# A minibinder against Helicobacter DinB

The target is the damage-inducible protein DinB from Helicobacter, possibly a single domain of it. Its binding site combines a helical surface, an aromatic loop, and strands joined by a proline-glycine turn.

Target sequence: MKETLLLQAQYNQLANENMFATFKKCSKEELYKDCGLYFGSVMQTAEHILCEDIELVLGRFSAFASKPLEGVEEILQTLNLEEGKLQSAIYEGMHRLKSAFYEDMGAFEALRAKVDSKIIELIESIEDFKSIETFAFPGVEFKKSRGFFILALLNHATHHRGQIAAALDIRKIENDFNGMFG

Starting binder, 70 residues: MREEAREMVERFMKRYGLEDPDEALDYVLEKSDIGLSEENKEAARKIYNSLSEEDKYEFVAGLLSFLFLY

A model of the two together, with the target as the first chain:
């Protein structure tokens, strides 16, 4: 299980690098144009992926690690987030960063790269992917394996990158998110 | 964060032709394939029904994010 999830996380990292390489060839107008995606634009969709990854992977799933991951606290502090804060606080931090990303895509790309590196480190550090974790939301309780949660998050990112690529294809914007085979 | 939560839920409602947060909650609880028990669904509805309108939007937005439904 670990080896398969590492391959998917390494693909995720490379696909995100390729996505930003494509974004650098686009104007801000193209990136933020409402093209009918659920979140409107390709850039807003990319922001959503990062928000979910930070909240779930770094804010919750880091506890699956056999030892504390280095630099997770720095990422959370960059967003003005305190440990143990409610889930909604990450969305507030990301809301503040959206203006900064509009002015500085390099900052967005740098944060995405840090998070991707931490996802790989997290998976490397997990000793038991079959262990059942209980996650709670008011009135709702999940009991799923660690492997399920990691797989679900990686699939979520791939799903949205597929939406981004399709939106770029429809608009005849050259892109290549293939990653695994180059 | 109420504004971002409201926007998220409104996009969801527009996508699926839903009229209000009550319908959005119903759609989310029935659409979720990750094995919510009937007990969980009932508990979630009970909490939701006790909330103000604004807090209902935040509840649905949080549940959408929690279930990976967008």
């Amino acid at each position: 299980m670990k080896e398969t999830l590492l391959l998917q996380a390494q693909y995720n990292q490379l696909a995100n690098e390729n996505m930003f390489a494509t974004f650098k060839k686009c104007s801000k107008e193209e990136l933020y144009k409402d093209c009918g995606l659920y979140f409107g634009s390709v850039m807003q969709t990319a922001e959503h992926i990062l928000c979910e990854d930070i909240e779930l992977v770094l804010g919750r799933f880091s506890a699956f690690a056999s030892k504390p991951l280095e630099g997770v606290e720095e990422i959370l502090q960059t967003l003005n987030l305190e440990e143990g804060k409610l889930q909604s606080a990450i969305y507030e931090g990301m809301h503040r960063l959206k203006s900064a990303f509009y002015e500085d895509m390099g900052a967005f790309e740098a944060l995405r790269a840090k998070v991707d590196s931490k996802i790989i480190e997290l998976i490397e550090s997990i000793e038991d992917f079959k262990s059942i974790e209980t996650f709670a939301f008011p009135g709702v309780e999940f009991k799923k394996s660690r492997g399920f949660f990691i797989l679900a998050l990686l699939n979520h990112a791939t799903h949205h990158r597929g939406q981004i690529a399709a939106a770029l294809d429809i608009r005849k914007i050259e892109n290549d998110f293939n990653g695994m085979f180059g | 964060m109420r504004e971002e939560a409201r926007e998220m839920v409104e996009r969801f409602m527009k996508r699926y032709g839903l009229e209000d947060p009550d319908e959005a909650l119903d759609y989310v609880l029935e659409k979720s394939d990750i094995g919510l028990s009937e007990e969980n669904k009932e508990a979630a509805r009970k909490i939701y029904n006790s909330l103000s309108e604004e807090d209902k939007y935040e509840f649905v937005a949080g549940l959408l994010s929690f279930l990976f439904l967008y």

The binder's first helix lies against target Tyr38 and Phe39 in the aromatic loop, its third and fourth helices cover target Phe135 to Phe142, and its tail reaches target His156 and His160. Each candidate is compared with the parent, the best design so far. All structures and changes in binding here come from computation, not measurement.

## The aromatic loop and the turn

From what the model says, tryptophan in place of Arg15 likely diminishes binding. The arginine, in the first helix, rests against target Tyr38. The candidate cannot be placed reliably, so its contacts offer no explanation, and arginine stays.

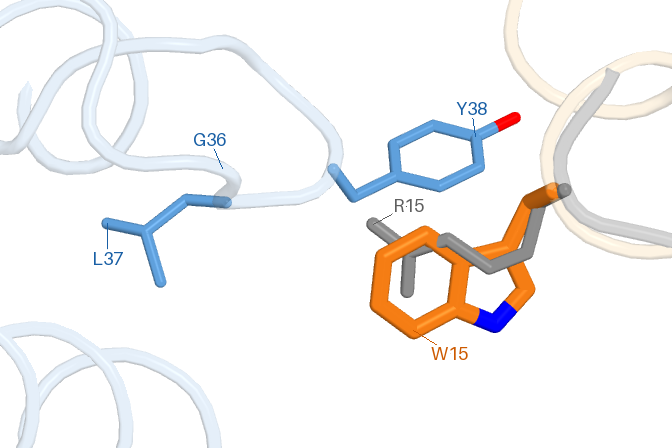
Tryptophan in place of Arg15, overlaid on the parent's pose, with the old side chain gray, the new one orange, and target Gly36, Leu37 and Tyr38 blue. Each close-up shows one of several predicted models, with close polar atoms joined by dashes; the text counts only contacts that most of the models share.

For predicted binding, valine in place of Ile47 together with tyrosine in place of Phe59 is beneficial. Valine keeps the third helix's contact with target Pro138. Tyrosine, in the fourth helix, preserves the packing against target Phe137, extends it to Pro138, and hydrogen bonds to that proline's backbone. The added hydroxyl is a plausible cause, but the swaps are not separated, and both carry forward.

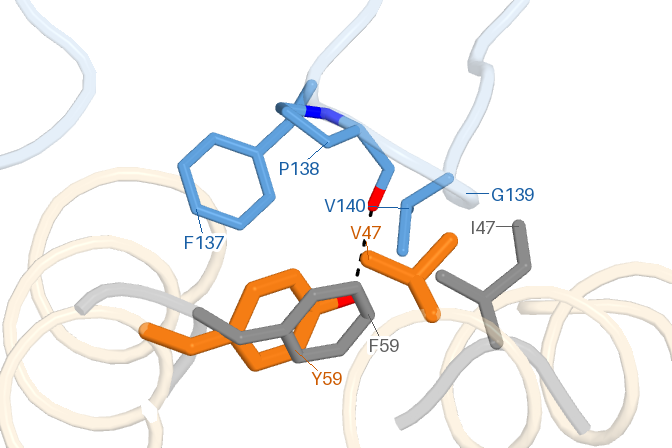
Valine in place of Ile47 and tyrosine in place of Phe59, beside target Phe137 to Val140.

Leucine in place of Tyr59: modelled binding deteriorates. No dependable pose emerges, but leucine has neither the ring nor the hydroxyl that engaged target Phe137 and Pro138, which may explain the loss. Tyrosine stays.

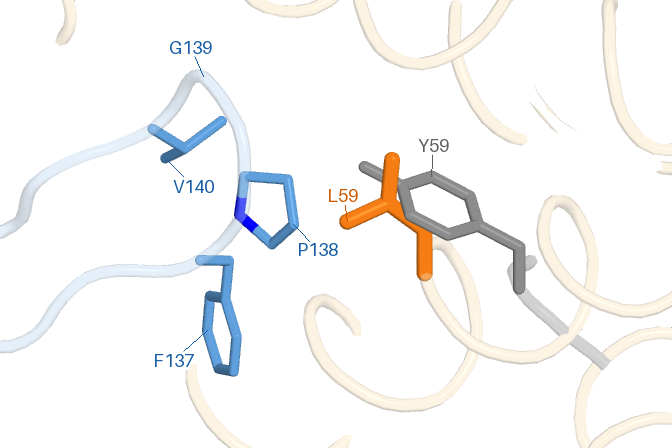
Leucine in place of Tyr59, beside target Phe137 and Pro138.

What glycine in place of Ala43 produces is tighter predicted binding, and it is kept. The alanine, in the third helix, sits against target Gly139, which glycine only grazes. Binder Asn40 gains packing against target Val140, while binder Ile34 leaves target Phe142. Removing the methyl may let the helix settle better against the turn.

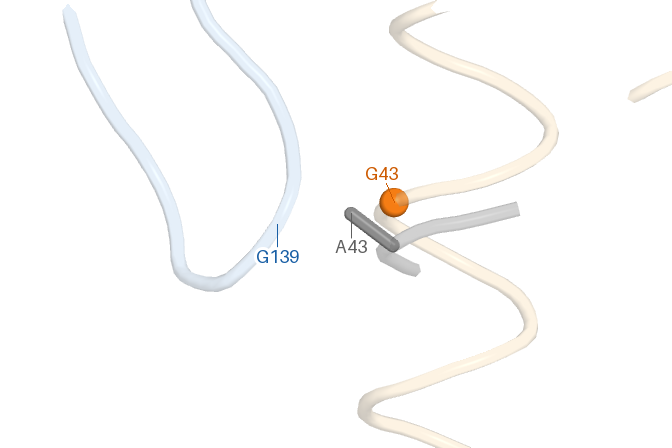
Glycine in place of Ala43, opposite target Gly139.

## Along the binder's helices

Introduced into the parent, arginine in place of Glu58 produces no net change in computed binding. The glutamate, in the fourth helix, has no lasting target contact, whereas arginine meets target Gln87 and forms a salt bridge with target Glu92. The cost of desolvating and ordering the charges may cancel the benefit. The swap is dropped.

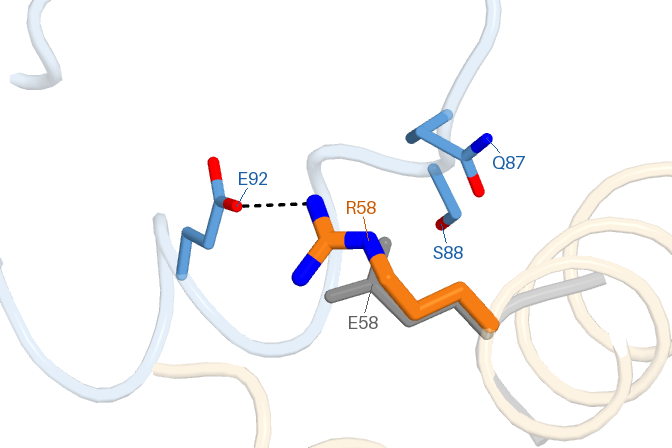
Arginine in place of Glu58, near target Gln87, Ser88 and Glu92.

The candidate with glutamine in place of Glu58 and aspartate in place of Leu63 is predicted to bind far worse, and is discarded. It has no reliable pose. Binder Leu63 lies against target Phe137, where a carboxylate would be poorly solvated, so I suspect the aspartate, although neither swap is tested alone.

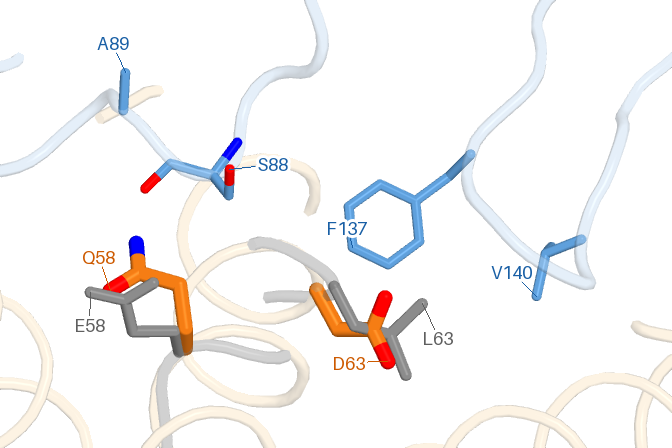
Glutamine in place of Glu58 and aspartate in place of Leu63, overlaid on the parent's pose near target Ser88, Ala89, Phe137 and Val140.

According to the model, serine in place of Glu4 with glutamine in place of Ala44 likely diminishes binding greatly. In the parent, Glu4 lies against target Tyr91 and His95 and hydrogen bonds to the histidine, while Ala44 bonds backbone to backbone with target Gly139. Serine may be too short, or glutamine too long, but the effects cannot be separated and the pose is uncertain. Neither is kept.

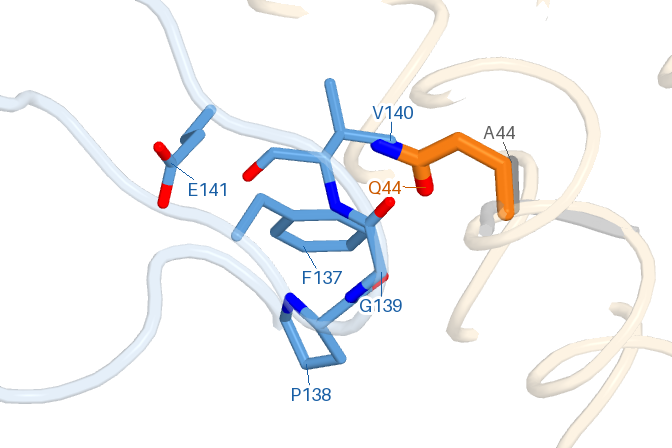
Glutamine in place of Ala44, overlaid on the parent's pose beside target Phe137 to Glu141.

As far as predicted binding goes, leucine in place of Arg11 is neutral. Both pack against target Tyr38, but leucine gives up arginine's hydrogen bond to its backbone. The backbone of binder Met8 also loses its bond to that tyrosine. New packing, of binder Glu4 on target Glu92 and binder Arg15 on target Tyr38, may compensate. The parent stands.

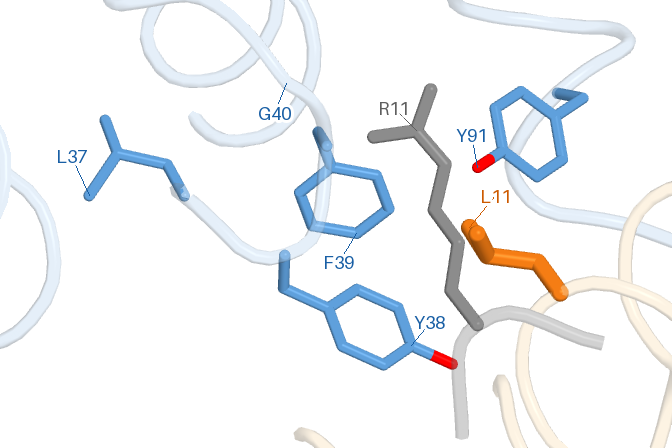
Leucine in place of Arg11, near target Tyr38, Phe39 and Tyr91.

Threonine in place of Ala44: computed binding holds steady. The hydrogen bond to target Gly139 survives, as suits an interaction between main chains, and there seems to be room for a small branched residue. Alanine stays.

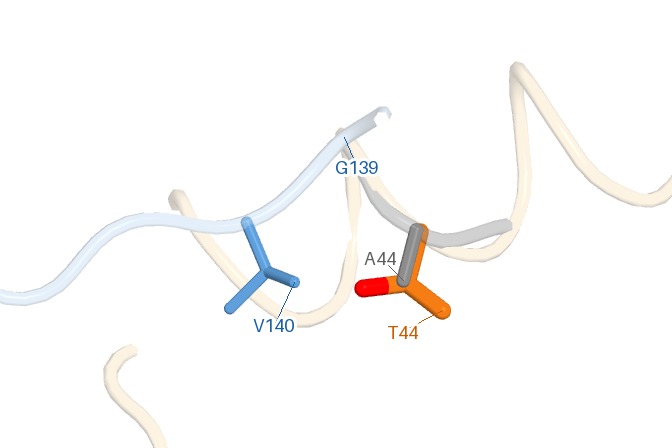
Threonine in place of Ala44, beside target Gly139 and Val140.

## The tail and the target's histidines

Glutamine in place of Tyr70 yields tighter modelled binding and joins the parent. The terminal tyrosine lies against target Tyr38 and Phe39, with its backbone bonded to target His48. Glutamine keeps the Phe39 and His48 contacts and adds a backbone bond to target His160. Meanwhile, target Tyr38 gains packing from binder Arg15 and loses its bond to binder Met8. A slimmer, flexible side chain may help the terminus approach the histidines.

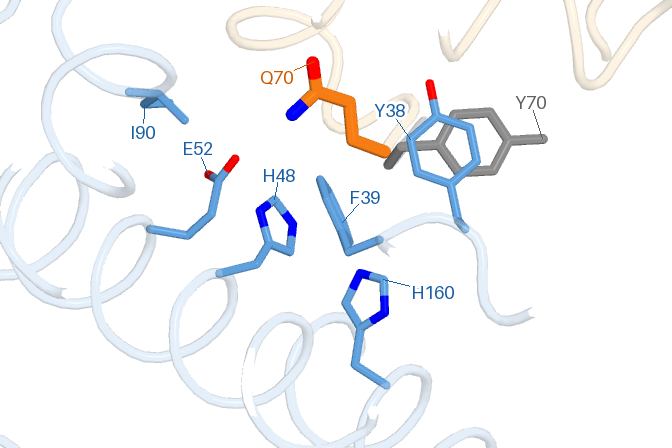
Glutamine in place of Tyr70, among target Tyr38, Phe39, His48 and His160.

Introduced together, arginine in place of Ala61 and glycine in place of Leu69 produce a predicted loss in binding. Position 61 touches target Tyr91 either way, and glycine makes a backbone bond to target His156 where leucine had no persistent contact. Other contacts appear too, but binder Arg11 stops packing against target Tyr38, as does binder Ser65 against target Ile90. Glycine may loosen the tail, or arginine may crowd the interface; both are dropped.

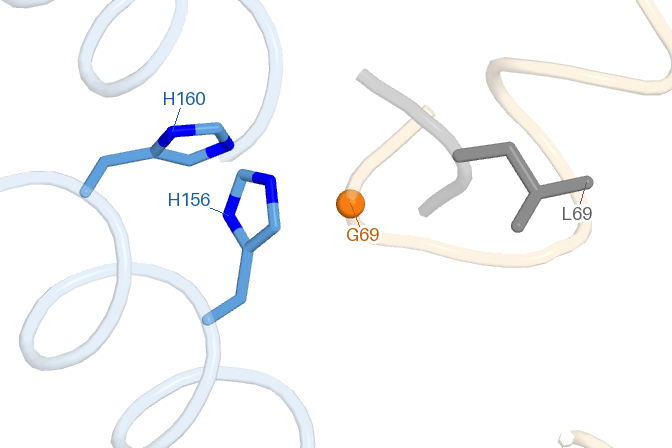
Glycine in place of Leu69, with the parent overlaid on the new pose near target His156 and His160.

## The strand edge and the aromatic loop

The candidate with leucine in place of Met1 and serine in place of Asn40 is judged equivalent in predicted binding. Leucine only brushes target Ser88 and Glu92, where methionine rested against the latter. Serine reproduces asparagine's packing against target Val140 and its hydrogen bond to the backbone of target Glu141, and binder Ile34 gains a backbone bond to target Lys144. Neither swap is adopted.

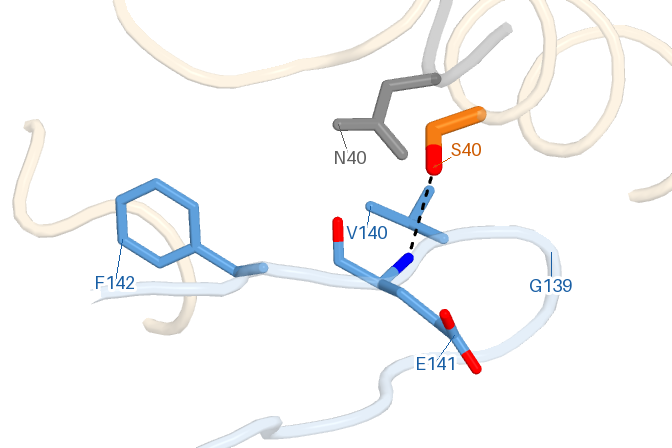
Serine in place of Asn40, beside target Val140 and Glu141.

The model suggests that glutamate in place of Asn40 likely weakens binding. It merely skims target Gly139 to Phe142 and loses the bond to the Glu141 backbone, though binder Leu36 now reaches target Val140. Asparagine and serine side chains can donate a hydrogen bond and a carboxylate cannot, which may be the difference. Asparagine stays.

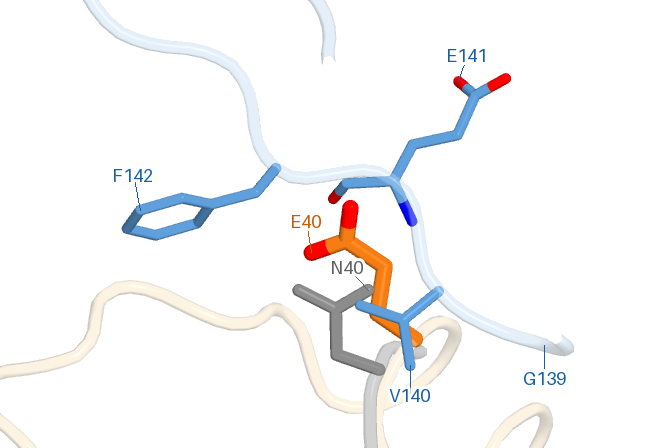
Glutamate in place of Asn40, beside target Gly139 to Phe142.

For computed binding, asparagine in place of Phe12 is detrimental. The phenylalanine hardly reaches target Tyr38, whereas asparagine packs against it and hydrogen bonds to its backbone and to target Tyr91. However, contacts shift along the first helix, and binder Arg11 loses its hold on target Tyr38. Phenylalanine, which is retained, may help position that helix.

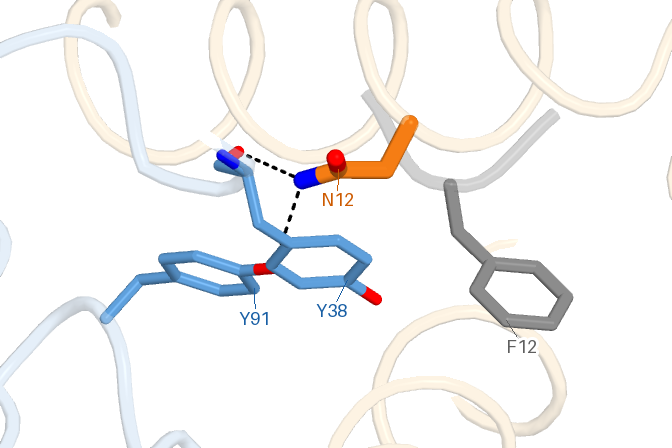
Asparagine in place of Phe12, near target Tyr38 and Tyr91.

Introduced into the current parent, tryptophan in place of Arg15 produces a predicted gain in binding and is kept. Arginine contacts only target Tyr38, while the broad indole also covers target Gly36 and Leu37, probably burying more of the loop. The same swap fared worse in the starting design, so the intervening changes seem to matter, though the contacts do not show how.

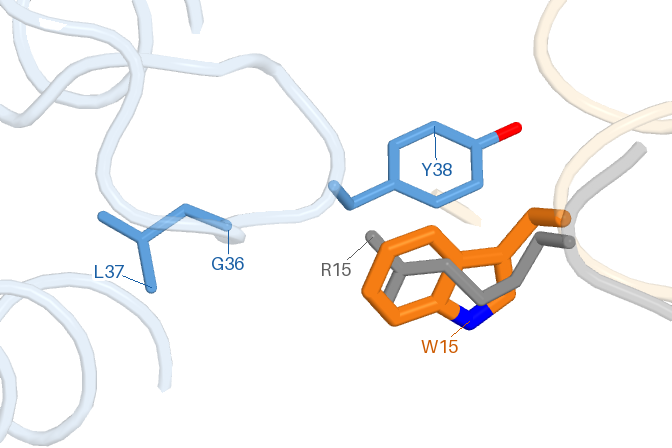
Tryptophan in place of Arg15, beside target Gly36, Leu37 and Tyr38.

## The whole interface

The best design carries Trp15, Gly43, Val47, Tyr59 and Gln70. It is predicted to bind far better than the start, with a confidently modelled interface.

Final binder: MREEAREMVERFMKWYGLEDPDEALDYVLEKSDIGLSEENKEGARKVYNSLSEEDKYEYVAGLLSFLFLQ

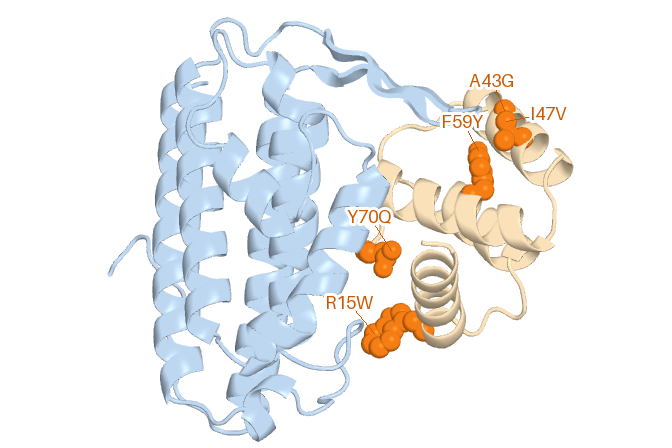
The final complex, with the target pale blue, the binder pale orange, and side chains that differ from the start as orange spheres.

The predictions favor hydrophobic cover for the target's strands and turn, supplied by binder Val47, Leu63, Phe66 and Leu67, with Tyr59 offering both a ring and a hydrogen bond. Nearby, they favor a small hydrogen-bond donor at binder position 40, glycine at 43 and a compact residue at 44. At the target's aromatic loop, they prefer binder Phe12, accept arginine or leucine at 11, and reward Trp15 in the later background. In the tail, they prefer glutamine to tyrosine at 70, with its backbone reaching target His160.

They argue against leucine at binder position 59, glutamate at 40 and asparagine at 12. With less certainty, because these came in pairs, they also disfavor aspartate at 63, serine at 4, glutamine at 44, arginine at 61 and glycine at 69. Extra polar contacts alone do not reliably improve predicted binding, especially when existing packing is lost.